# Minibinder substitutions against a DUF4034 domain-containing protein

The target is a DUF4034 domain-containing protein from Burkholderiales, and the binder is a 66-residue helical minibinder. The site poses a mixed problem. Greasy and aromatic patches sit among acidic and basic side chains, so a binder has to bury nonpolar surface while placing its charges opposite the right partners. Everything here, structures and binding outcomes alike, was computed from models; nothing was measured.

Target sequence: MPDQVEAAFRYGDFVELERLYAIYGKPGERSPLTGNPRVEHFWMGIGKVSDSGLHVTEAYYAQMDALTRKWALDHPQSVLAQLLYVNSLSAHAWFHRGGGYANTVSPASWAEFGKYLGLALDHLRRNQELAAKDSSWNSLMLNVGRGLGWEIDRLMAVFEKGIAKNPDHDALYFLMEESLLPKWGGDLDLVERFITSVTKSTREKRGMEMYARLYAGLSYAETKQSLFSATHASWPKMKAGFEDRLSRYPHTDHRNMYAYFACMAKDKQALQEQLKLMGDGFDRIFWGDSPERSFEECKAMAQQL

Starting binder, the first template: MSALDEFFRIFRRYKRGKTDYDEMIDELRELFEESGSSTVRSIYRSFIFNLDLVSEFLDDDEDDDD

A model of the two together, with the target as the first chain:
């Protein structure tokens, strides 16, 4: 599906892009295998086109801006047309800024970065009412606001309105969690309060799923093996969250993640059960920075009763 | 080939055991610094926070680099 979106964009086929977005951008639409939101698959396909920065020039972004601007003008009532133009302007801004540290960015590059992000912000604001039911507006606004250096309170307000539009837009939760990390100007207490709030708001529909997923993200991104000693993460609550997700989506990826944290928590019974259900489905991406070693150590622990 | 395609190629090599974790991180850091791609920046963060989403985009395809 991301490949269909990419192809439609590269061929300039807005009608096909609208058709795909009407299907996959629908709130609550999830992969039946993994449970991941299909709207995230759509924007991944767009990103394959909009973020070609390795092998492209200013002319590429100028052309993409012109194409998406034409779609926005030709289709003034299409939310997608407006958001594709915003996405193009945002990608154009980052092309000028580059990926390096802020202190390596020239004054001229900062000026172009601010110019294109300002155009993106302006277009988002002009289309706020049109996009009143579309949480991808909020995702794009979060990214633009981060680039403009907005304070956490302002980003939180955008996030809260986005989740009110679509509580199943999982990427919003992870984008906001990232903004609260110490390395981005927040702290672990803010992250943990955020996780508590999200868990409460999603519990009726999703049980403890988001508790487990947001703490797992915090572990991979920040605390590594120290999750349970460095935070107030509750293994019983995380365990319930992994089980809630697996009850709907019994995917090997989710079992790998559950087993990894069960091992970290020294829950031999849960670890043993997930290893049995995984079979030979070990996937190193879920097992930290020494995955084969960690996996073998966890298998040995699970064999001790 | 987009910066995102390069990201997935680096990550697929890691998943398949062609590189170790530190090698993968170094390759991703270099890609990120050279490309300036906002999508690679966002996907790298999503890789860290939401590994199962990133894993879902790692289809077995015929462009397997050694």
């Amino acid at each position: 599906m991301p490949d269909q979106v990419e192809a439609a964009f590269r061929y300039g086929d807005f009608v096909e892009l609208e058709r795909l977005y009407a299907i996959y951008g629908k709130p609550g639409e999830r992969s039946p295998l993994t449970g991941n939101p299909r709207v995230e698959h759509f924007w991944m396909g767009i990103g394959k086109v909009s973020d070609s920065g390795l092998h492209v020039t200013e002319a590429y972004y100028a052309q993409m801006d012109a194409l998406t601007r034409k779609w926005a003008l030709d289709h003034p009532q299409s939310v997608l047309a407006q958001l594709l133009y915003v996405n193009s302007l945002s990608a154009h801004a980052w092309f000028h800024r580059g990926g390096g540290y802020a202190n390596t960015v020239s004054p001229a590059s900062w000026a172009e970065f601010g110019k294109y992000l300002g155009l993106a912000l302006d277009h988002l604001r002009r289309n706020q009412e049109l996009a009143a039911k579309d949480s991808s507006w909020n995702s794009l606004m979060l990214n633009v606001g981060r680039g403009l250096g907005w304070e956490i309170d302002r980003l939180m307000a955008v996030f809260e309105k986005g989740i009110a539009k679509n509580p199943d837009h999982d990427a919003l939760y992870f984008l906001m969690e990232e903004s609260l990390l110490p390395k981005w100007g927040g702290d672990l207490d803010l992250v943990e309060r955020f996780i508590t709030s999200v868990t409460k708001s999603t519990r009726e529909k999703r049980g403890m799923e988001m508790y487990a997923r947001l703490y797992a993200g915090l572990s991979y991104a920040e605390t590594k093996q120290s999750l349970f000693s460095a935070t107030h993460a509750s293994w019983p609550k995380m365990k319930a969250g992994f089980e809630d997700r697996l009850s709907r989506y019994p995917h090997t990826d989710h079992r790998n993640m559950y087993a990894y944290f069960a091992c970290m928590a020294k829950d031999k019974q849960a670890l043993q059960e997930q290893l049995k259900l995984m079979g030979d489905g070990f996937d190193r991406i879920f097992w930290g920075d020494s995955p084969e070693r960690s996996f073998e150590e966890c298998k040995a622990m699970a064999q001790q009763l | 080939m987009s910066a995102l395609d390069e990201f997935f190629r680096i990550f697929r090599r890691y998943k398949r055991g062609k590189t170790d974790y530190d090698e993968m991180i170094d390759e991703l850091r270099e890609l990120f610094e050279e490309s300036g791609s906002s999508t690679v920046r966002s996907i790298y963060r999503s890789f860290i926070f939401n590994l199962d989403l990133v894993s879902e985009f790692l289809d077995d395809d015929e462009d397997d680099d050694d």

In this template, helix 1 ran along target residues Lys48, Arg284 and Ile285. Helix 3 covered Trp94, Phe174 and Ala221, and helix 4 reached Arg245, His41 and Met44.

## Tyr21Arg/Asn50Gln

We looked at Tyr21Arg/Asn50Gln first, and the predicted call was reduced binding. In the template, binder Tyr21 on helix 2 packed against target Asp289. Asn50, in the loop before helix 4, touched Phe174 and hydrogen-bonded to Arg213. The model gave no reliable placement for either new side chain, so the contacts do not explain the drop or say which substitution caused it. The template stayed as it was.

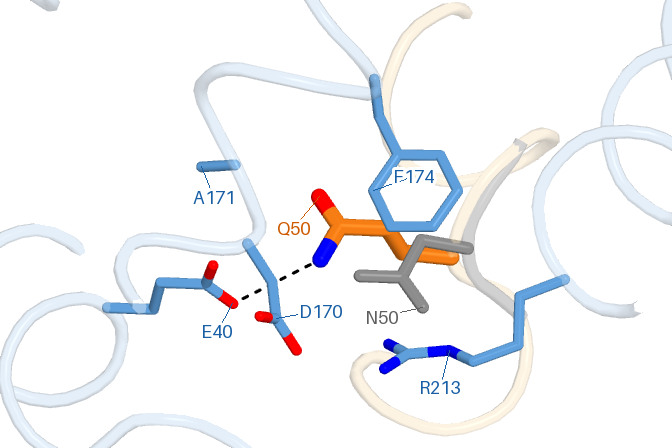
Asn50Gln on the binder, with the old side chain in gray, the new one in orange and target residues including Phe174 and Arg213 in blue. Dashes in these pictures mark polar contacts in a single prediction; the discussion ignores those that don't recur across predictions.

## Ala3Leu/Glu56Pro

We logged Ala3Leu/Glu56Pro next, and predicted affinity for the target worsened. Leu3, on helix 1, kept its backbone pairing with Asp51 and gained packing on Asp51, Gly53 and Leu54. On helix 4, Glu56 had hydrogen-bonded to Ser31, Thr34, Asn36 and His41, whereas Pro56 only grazed Thr34 and Asp253. Proline's side chain cannot hydrogen-bond, so the loss at 56 probably outweighed the gain at 3, though the two were not tested apart. The template was kept.

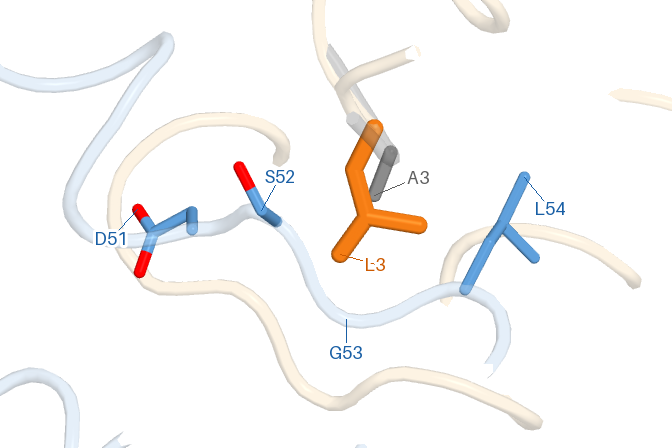
Ala3Leu on the binder, beside target residues Asp51, Ser52, Gly53 and Leu54.

## Ser2Ala/Leu51Phe

With Ser2Ala/Leu51Phe, the interaction was predicted to be undermined. Ser2, near the binder's start, had hydrogen-bonded to the backbone of Lys48 and packed on Lys48 and Ser52; Ala2 kept only Ser52. At the start of helix 4, Phe51 held Leu51's contacts with Tyr220 and Phe286 and added Ile285. The lost polar contact may have mattered, but the pairing leaves this open. The variant was dropped.

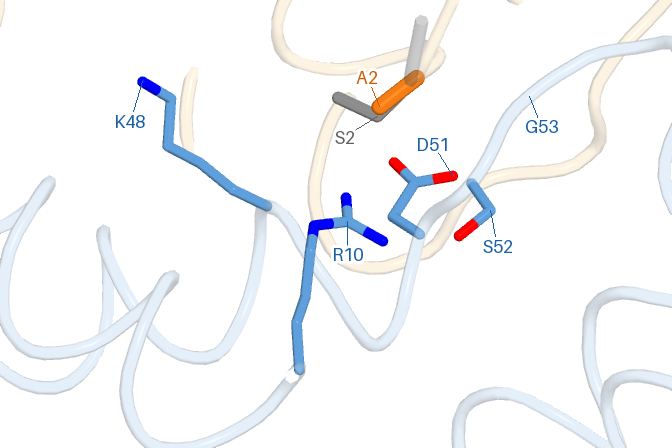
Ser2Ala on the binder, near target residues Lys48, Asp51 and Ser52.

## Ser38Lys/Asn50Leu/Leu53Phe

The outcome of Ser38Lys/Asn50Leu/Leu53Phe was a complex predicted to be strongly destabilized. Ser38, on helix 3, had hydrogen-bonded to Asp51 and packed on Trp94. Asn50 had its contacts with Phe174 and Arg213, and Leu53, on helix 4, sat against Asn36 and Glu40. None of the three replacements was placed reliably. Lys38 and Phe53 are both bulkier than what they replaced and may not have fitted, but no single substitution can be blamed. The template did not change.

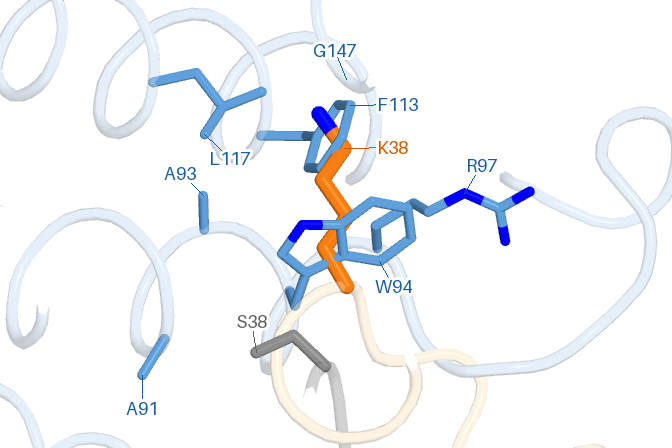
Ser38Lys on the binder, laid onto the earlier design's pose, near target residues Trp94 and Arg97.

## Thr39Ser/Asn50Gln

We looked at Thr39Ser/Asn50Gln, and the predicted call was enhanced binding. Ser39, on helix 3, kept both hydrogen bonds to Asp51, one from its backbone and one from its side chain, along with the packing there. Gln50 stayed on Phe174 but lost the bond to Arg213. Elsewhere, Glu56 gained packing on Asn36 and lost its bond to Ser31, while Ser2 lost its bond to the Lys48 backbone. These changes do not account for the gain. The variant became the new template.

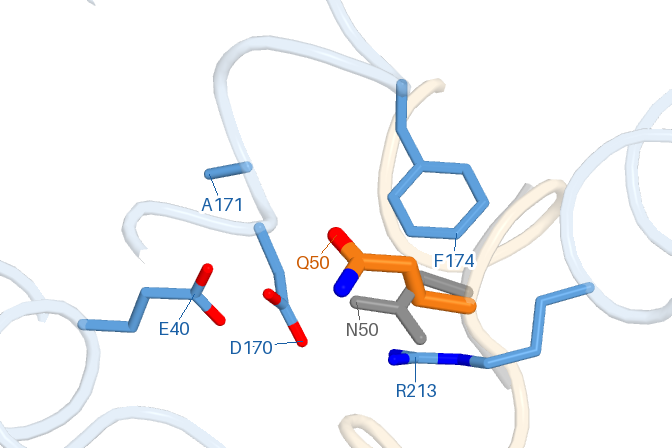
Asn50Gln on the binder, beside target residues Phe174 and Arg213.

## Arg41Glu/Gln50Asn/Ser55Thr

We logged Arg41Glu/Gln50Asn/Ser55Thr, and predicted affinity worsened. Arg41, on helix 3, had packed on Trp94, despite lying near the like-charged Arg97; Glu41 held no lasting contact. Asn50 recovered the hydrogen bond to Arg213, and Thr55, on helix 4, kept its bond to Asp253 and packed there too. Since those two positions held or gained contacts, losing the arginine on Trp94 is the likelier cause, by inference only. The template was retained.

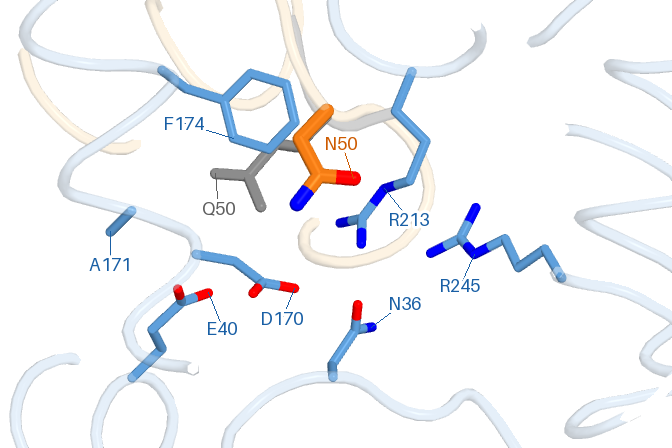
Gln50Asn on the binder, near target residues Phe174, Arg213 and Arg245.

## Lys15Asn/Phe49Val

With Lys15Asn/Phe49Val, the interaction was predicted to be severely undermined. Lys15, on helix 1, had formed a salt bridge with Asp283 and packed on Ile285. Phe49, on helix 3, had covered Phe174, Glu177, Glu178, Leu181, Gly217 and Ala221. Neither replacement was placed reliably. Asn15 carries no charge to pair with Asp283, which may be part of the loss, but the shares of the two positions are unknown. The variant was set aside.

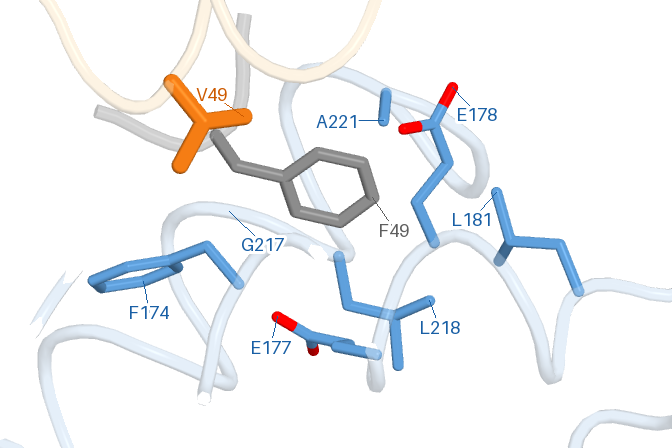
Phe49Val on the binder, laid onto the earlier design's pose, near target residues Phe174, Glu178 and Ala221.

## Arg29Glu/Asp59Arg

The outcome of Arg29Glu/Asp59Arg was a complex predicted to be more stable. Position 29, on helix 2, made no lasting contact before or after. On helix 4, Asp59 had also been idle, while Arg59 formed a salt bridge with Asp253. Glu56 regained its bond to Ser31 and packed on His41, although Ser39 lost its backbone bond to Asp51. Placing a positive charge by an acidic residue is a sensible reason for the gain, though not an isolated one. This variant became the template.

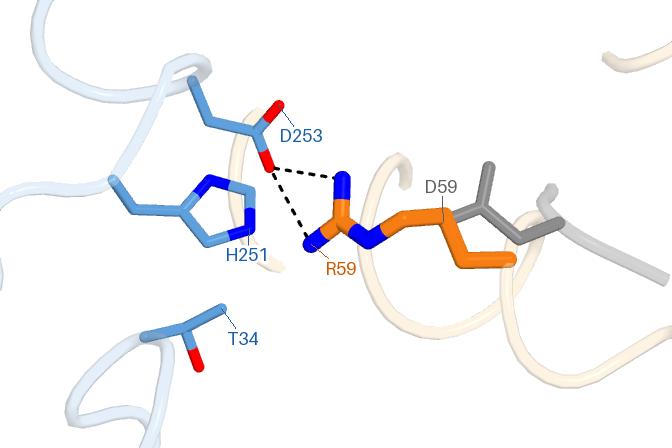
Asp59Arg on the binder, beside target residues Thr34, His251 and Asp253.

## Ser35Gly/Ile48Asn/Gln50Asn

We looked at Ser35Gly/Ile48Asn/Gln50Asn, and the predicted call was reduced binding. Position 35, at the end of helix 2, made only glancing contacts either way. Ile48, on helix 3, had packed on Tyr220 and Ala221; Asn48 kept only Ala221. Asn50 stayed on Phe174, while nearby Asp52 picked up a salt bridge with Arg213. Polar asparagine probably suits the nonpolar surface at 48 poorly, though three changes came together. The template stood.

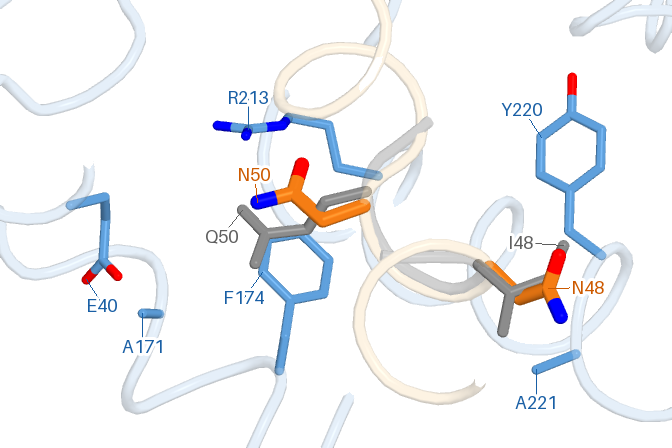
Ile48Asn and Gln50Asn on the binder, near target residues Phe174, Arg213, Tyr220 and Ala221.

## Gly17Glu/Asp52Thr/Asp60Ser

We logged Gly17Glu/Asp52Thr/Asp60Ser, and predicted affinity worsened greatly. Gly17, in a loop, and Asp60, on helix 4, had only brushed Arg284 and His41. Asp52, also on helix 4, had formed a salt bridge with Arg245 and packed on His254 and Met257. No replacement was placed reliably. Threonine has no charge to offer Arg245, so position 52 is the likeliest source of the damage, though this is unproven. The template was unchanged.

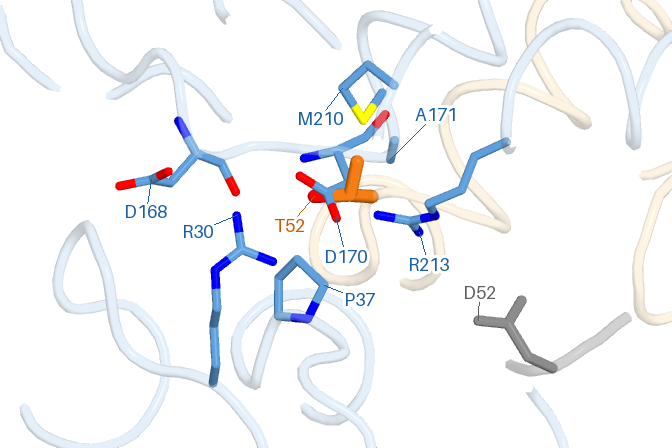
Asp52Thr on the binder, laid onto the earlier design's pose, near target residues Asp170, Met210 and Arg213.

## Asp20Ser/Glu33Arg/Leu51Pro

With Asp20Ser/Glu33Arg/Leu51Pro, the interaction was predicted to be reinforced. Ser20 lost a faint touch on Arg284. Arg33, on helix 2, gained packing on Gly99, where Glu33 had made no lasting contact. Pro51 kept Tyr220 and Phe286 and added Met257 and Ile285. Phe32 also settled on Trp94 and Gly99. Wider nonpolar contact at 51 may have helped, but Phe51 had also gained Ile285 in a weaker variant, so it is not a sufficient explanation. This variant was carried forward.

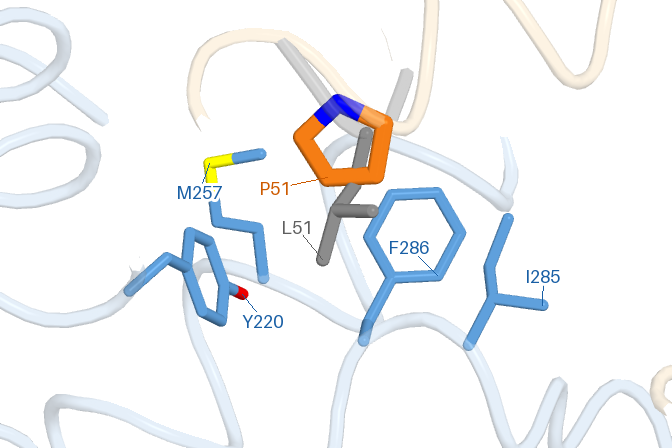
Leu51Pro on the binder, against target residues Tyr220, Met257, Ile285 and Phe286.

## Gly36Ser/Ile48Leu

The outcome of Gly36Ser/Ile48Leu was a complex predicted to be less stable. Gly36, in the loop after helix 2, had lightly touched Trp94, Phe95, Gly98 and Gly99; Ser36 packed on Phe95. Leu48 kept the contact with Ala221. Meanwhile, Phe32 lost Trp94 and Gly99, and Arg33 lost Gly99, although Arg41 gained a bond to the Gly99 backbone. The extra bulk at 36 may have disturbed these neighbors. The template remained in place.

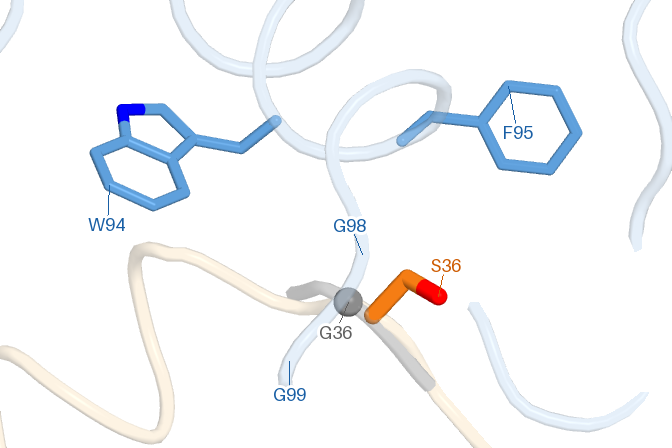
Gly36Ser on the binder, beside target residues Trp94, Phe95, Gly98 and Gly99.

## Ser55Arg/Asp61His

We looked at Ser55Arg/Asp61His, and the predicted call was essentially no effect on binding. Arg55 formed a salt bridge with Asp283 and packed on Ile285 and Phe286, but Lys15 lost its own salt bridge with Asp283. Near the end of helix 4, His61 gave up Asp61's salt bridge with Lys48 for packing on Pro2 and a hydrogen bond to Asp3. Gains and losses plausibly cancelled. The template was kept.

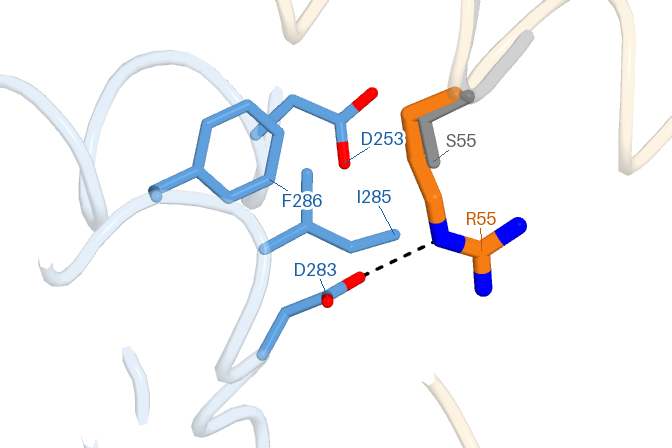
Ser55Arg on the binder, near target residues Asp253, Asp283, Ile285 and Phe286.

## Ile48Leu/Phe49Thr/Phe57Leu

We logged Ile48Leu/Phe49Thr/Phe57Leu, and predicted affinity was about maintained. Leu48 stayed on Ala221 and gained a backbone pairing with it. Thr49 kept only Gly217 of Phe49's broad contacts, and Leu57, on helix 4, held His41 and Met44 but lost Pro2, Gly45 and Lys48. Phe8 regained Met44. So much lost packing would suggest a weaker complex, and the contacts do not explain why none was predicted. The template was not replaced.

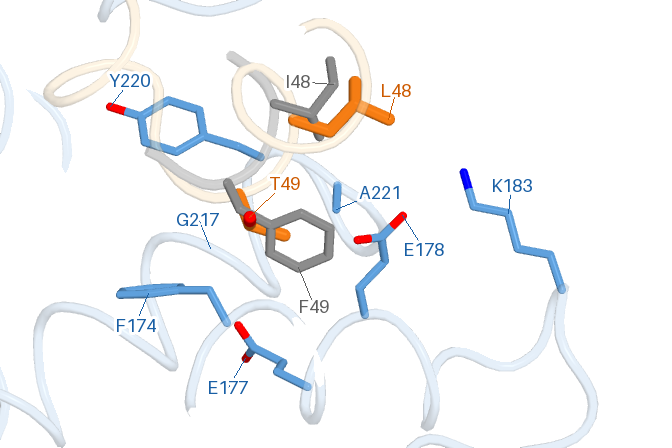
Ile48Leu and Phe49Thr on the binder, near target residues Phe174, Glu178, Gly217 and Ala221.

## The best design

The best design overall was the Asp20Ser/Glu33Arg/Leu51Pro variant, which also carried Thr39Ser, Asn50Gln, Arg29Glu and Asp59Arg. It was predicted to bind far better than the starting binder.

Best design: MSALDEFFRIFRRYKRGKTSYDEMIDELEELFRESGSSSVRSIYRSFIFQPDLVSEFLRDDEDDDD

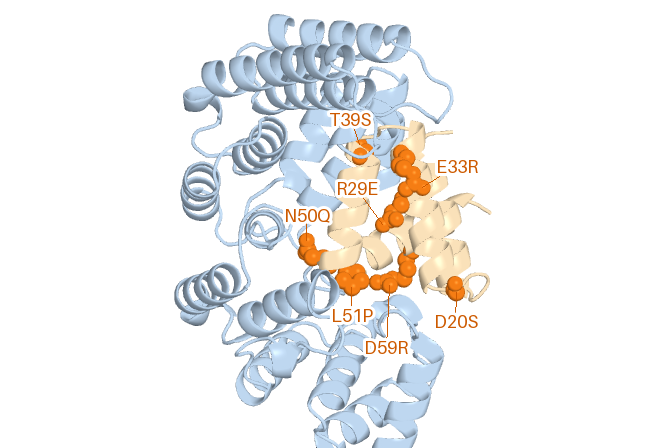
The whole complex, with the target in pale blue, the binder in pale orange and the side chains that differ from the start shown as orange spheres.

## What this target wants from a binder

The predictions favor charges matched to their partners. On the binder, that means an acid at 52 for Arg245, a lysine at 15 for Asp283 and an arginine at 59 for Asp253. Variants that removed the charge at 52 or 15 fell furthest, though always alongside other changes. Arg41 seems worth keeping on Trp94, and Glu56 for its hydrogen bonds around Ser31, Thr34 and Asn36.

Nonpolar side chains suit 48 and 51, facing Ala221, Tyr220, Ile285 and Phe286. Leucine appears tolerable at 48, asparagine less so, and proline at 51 belonged to a better variant. Phe49 and Phe57 make broad contacts, yet smaller residues there cost nothing in one combination, so their importance is uncertain. Position 50 accepted glutamine in the best design, and its effect seems to depend on its companions.

The predictions advise against proline at 56, acid at 41 and added bulk at 36. The case at 36 is the clearer one, because Ile48Leu, its only companion, also appeared in a variant that held steady.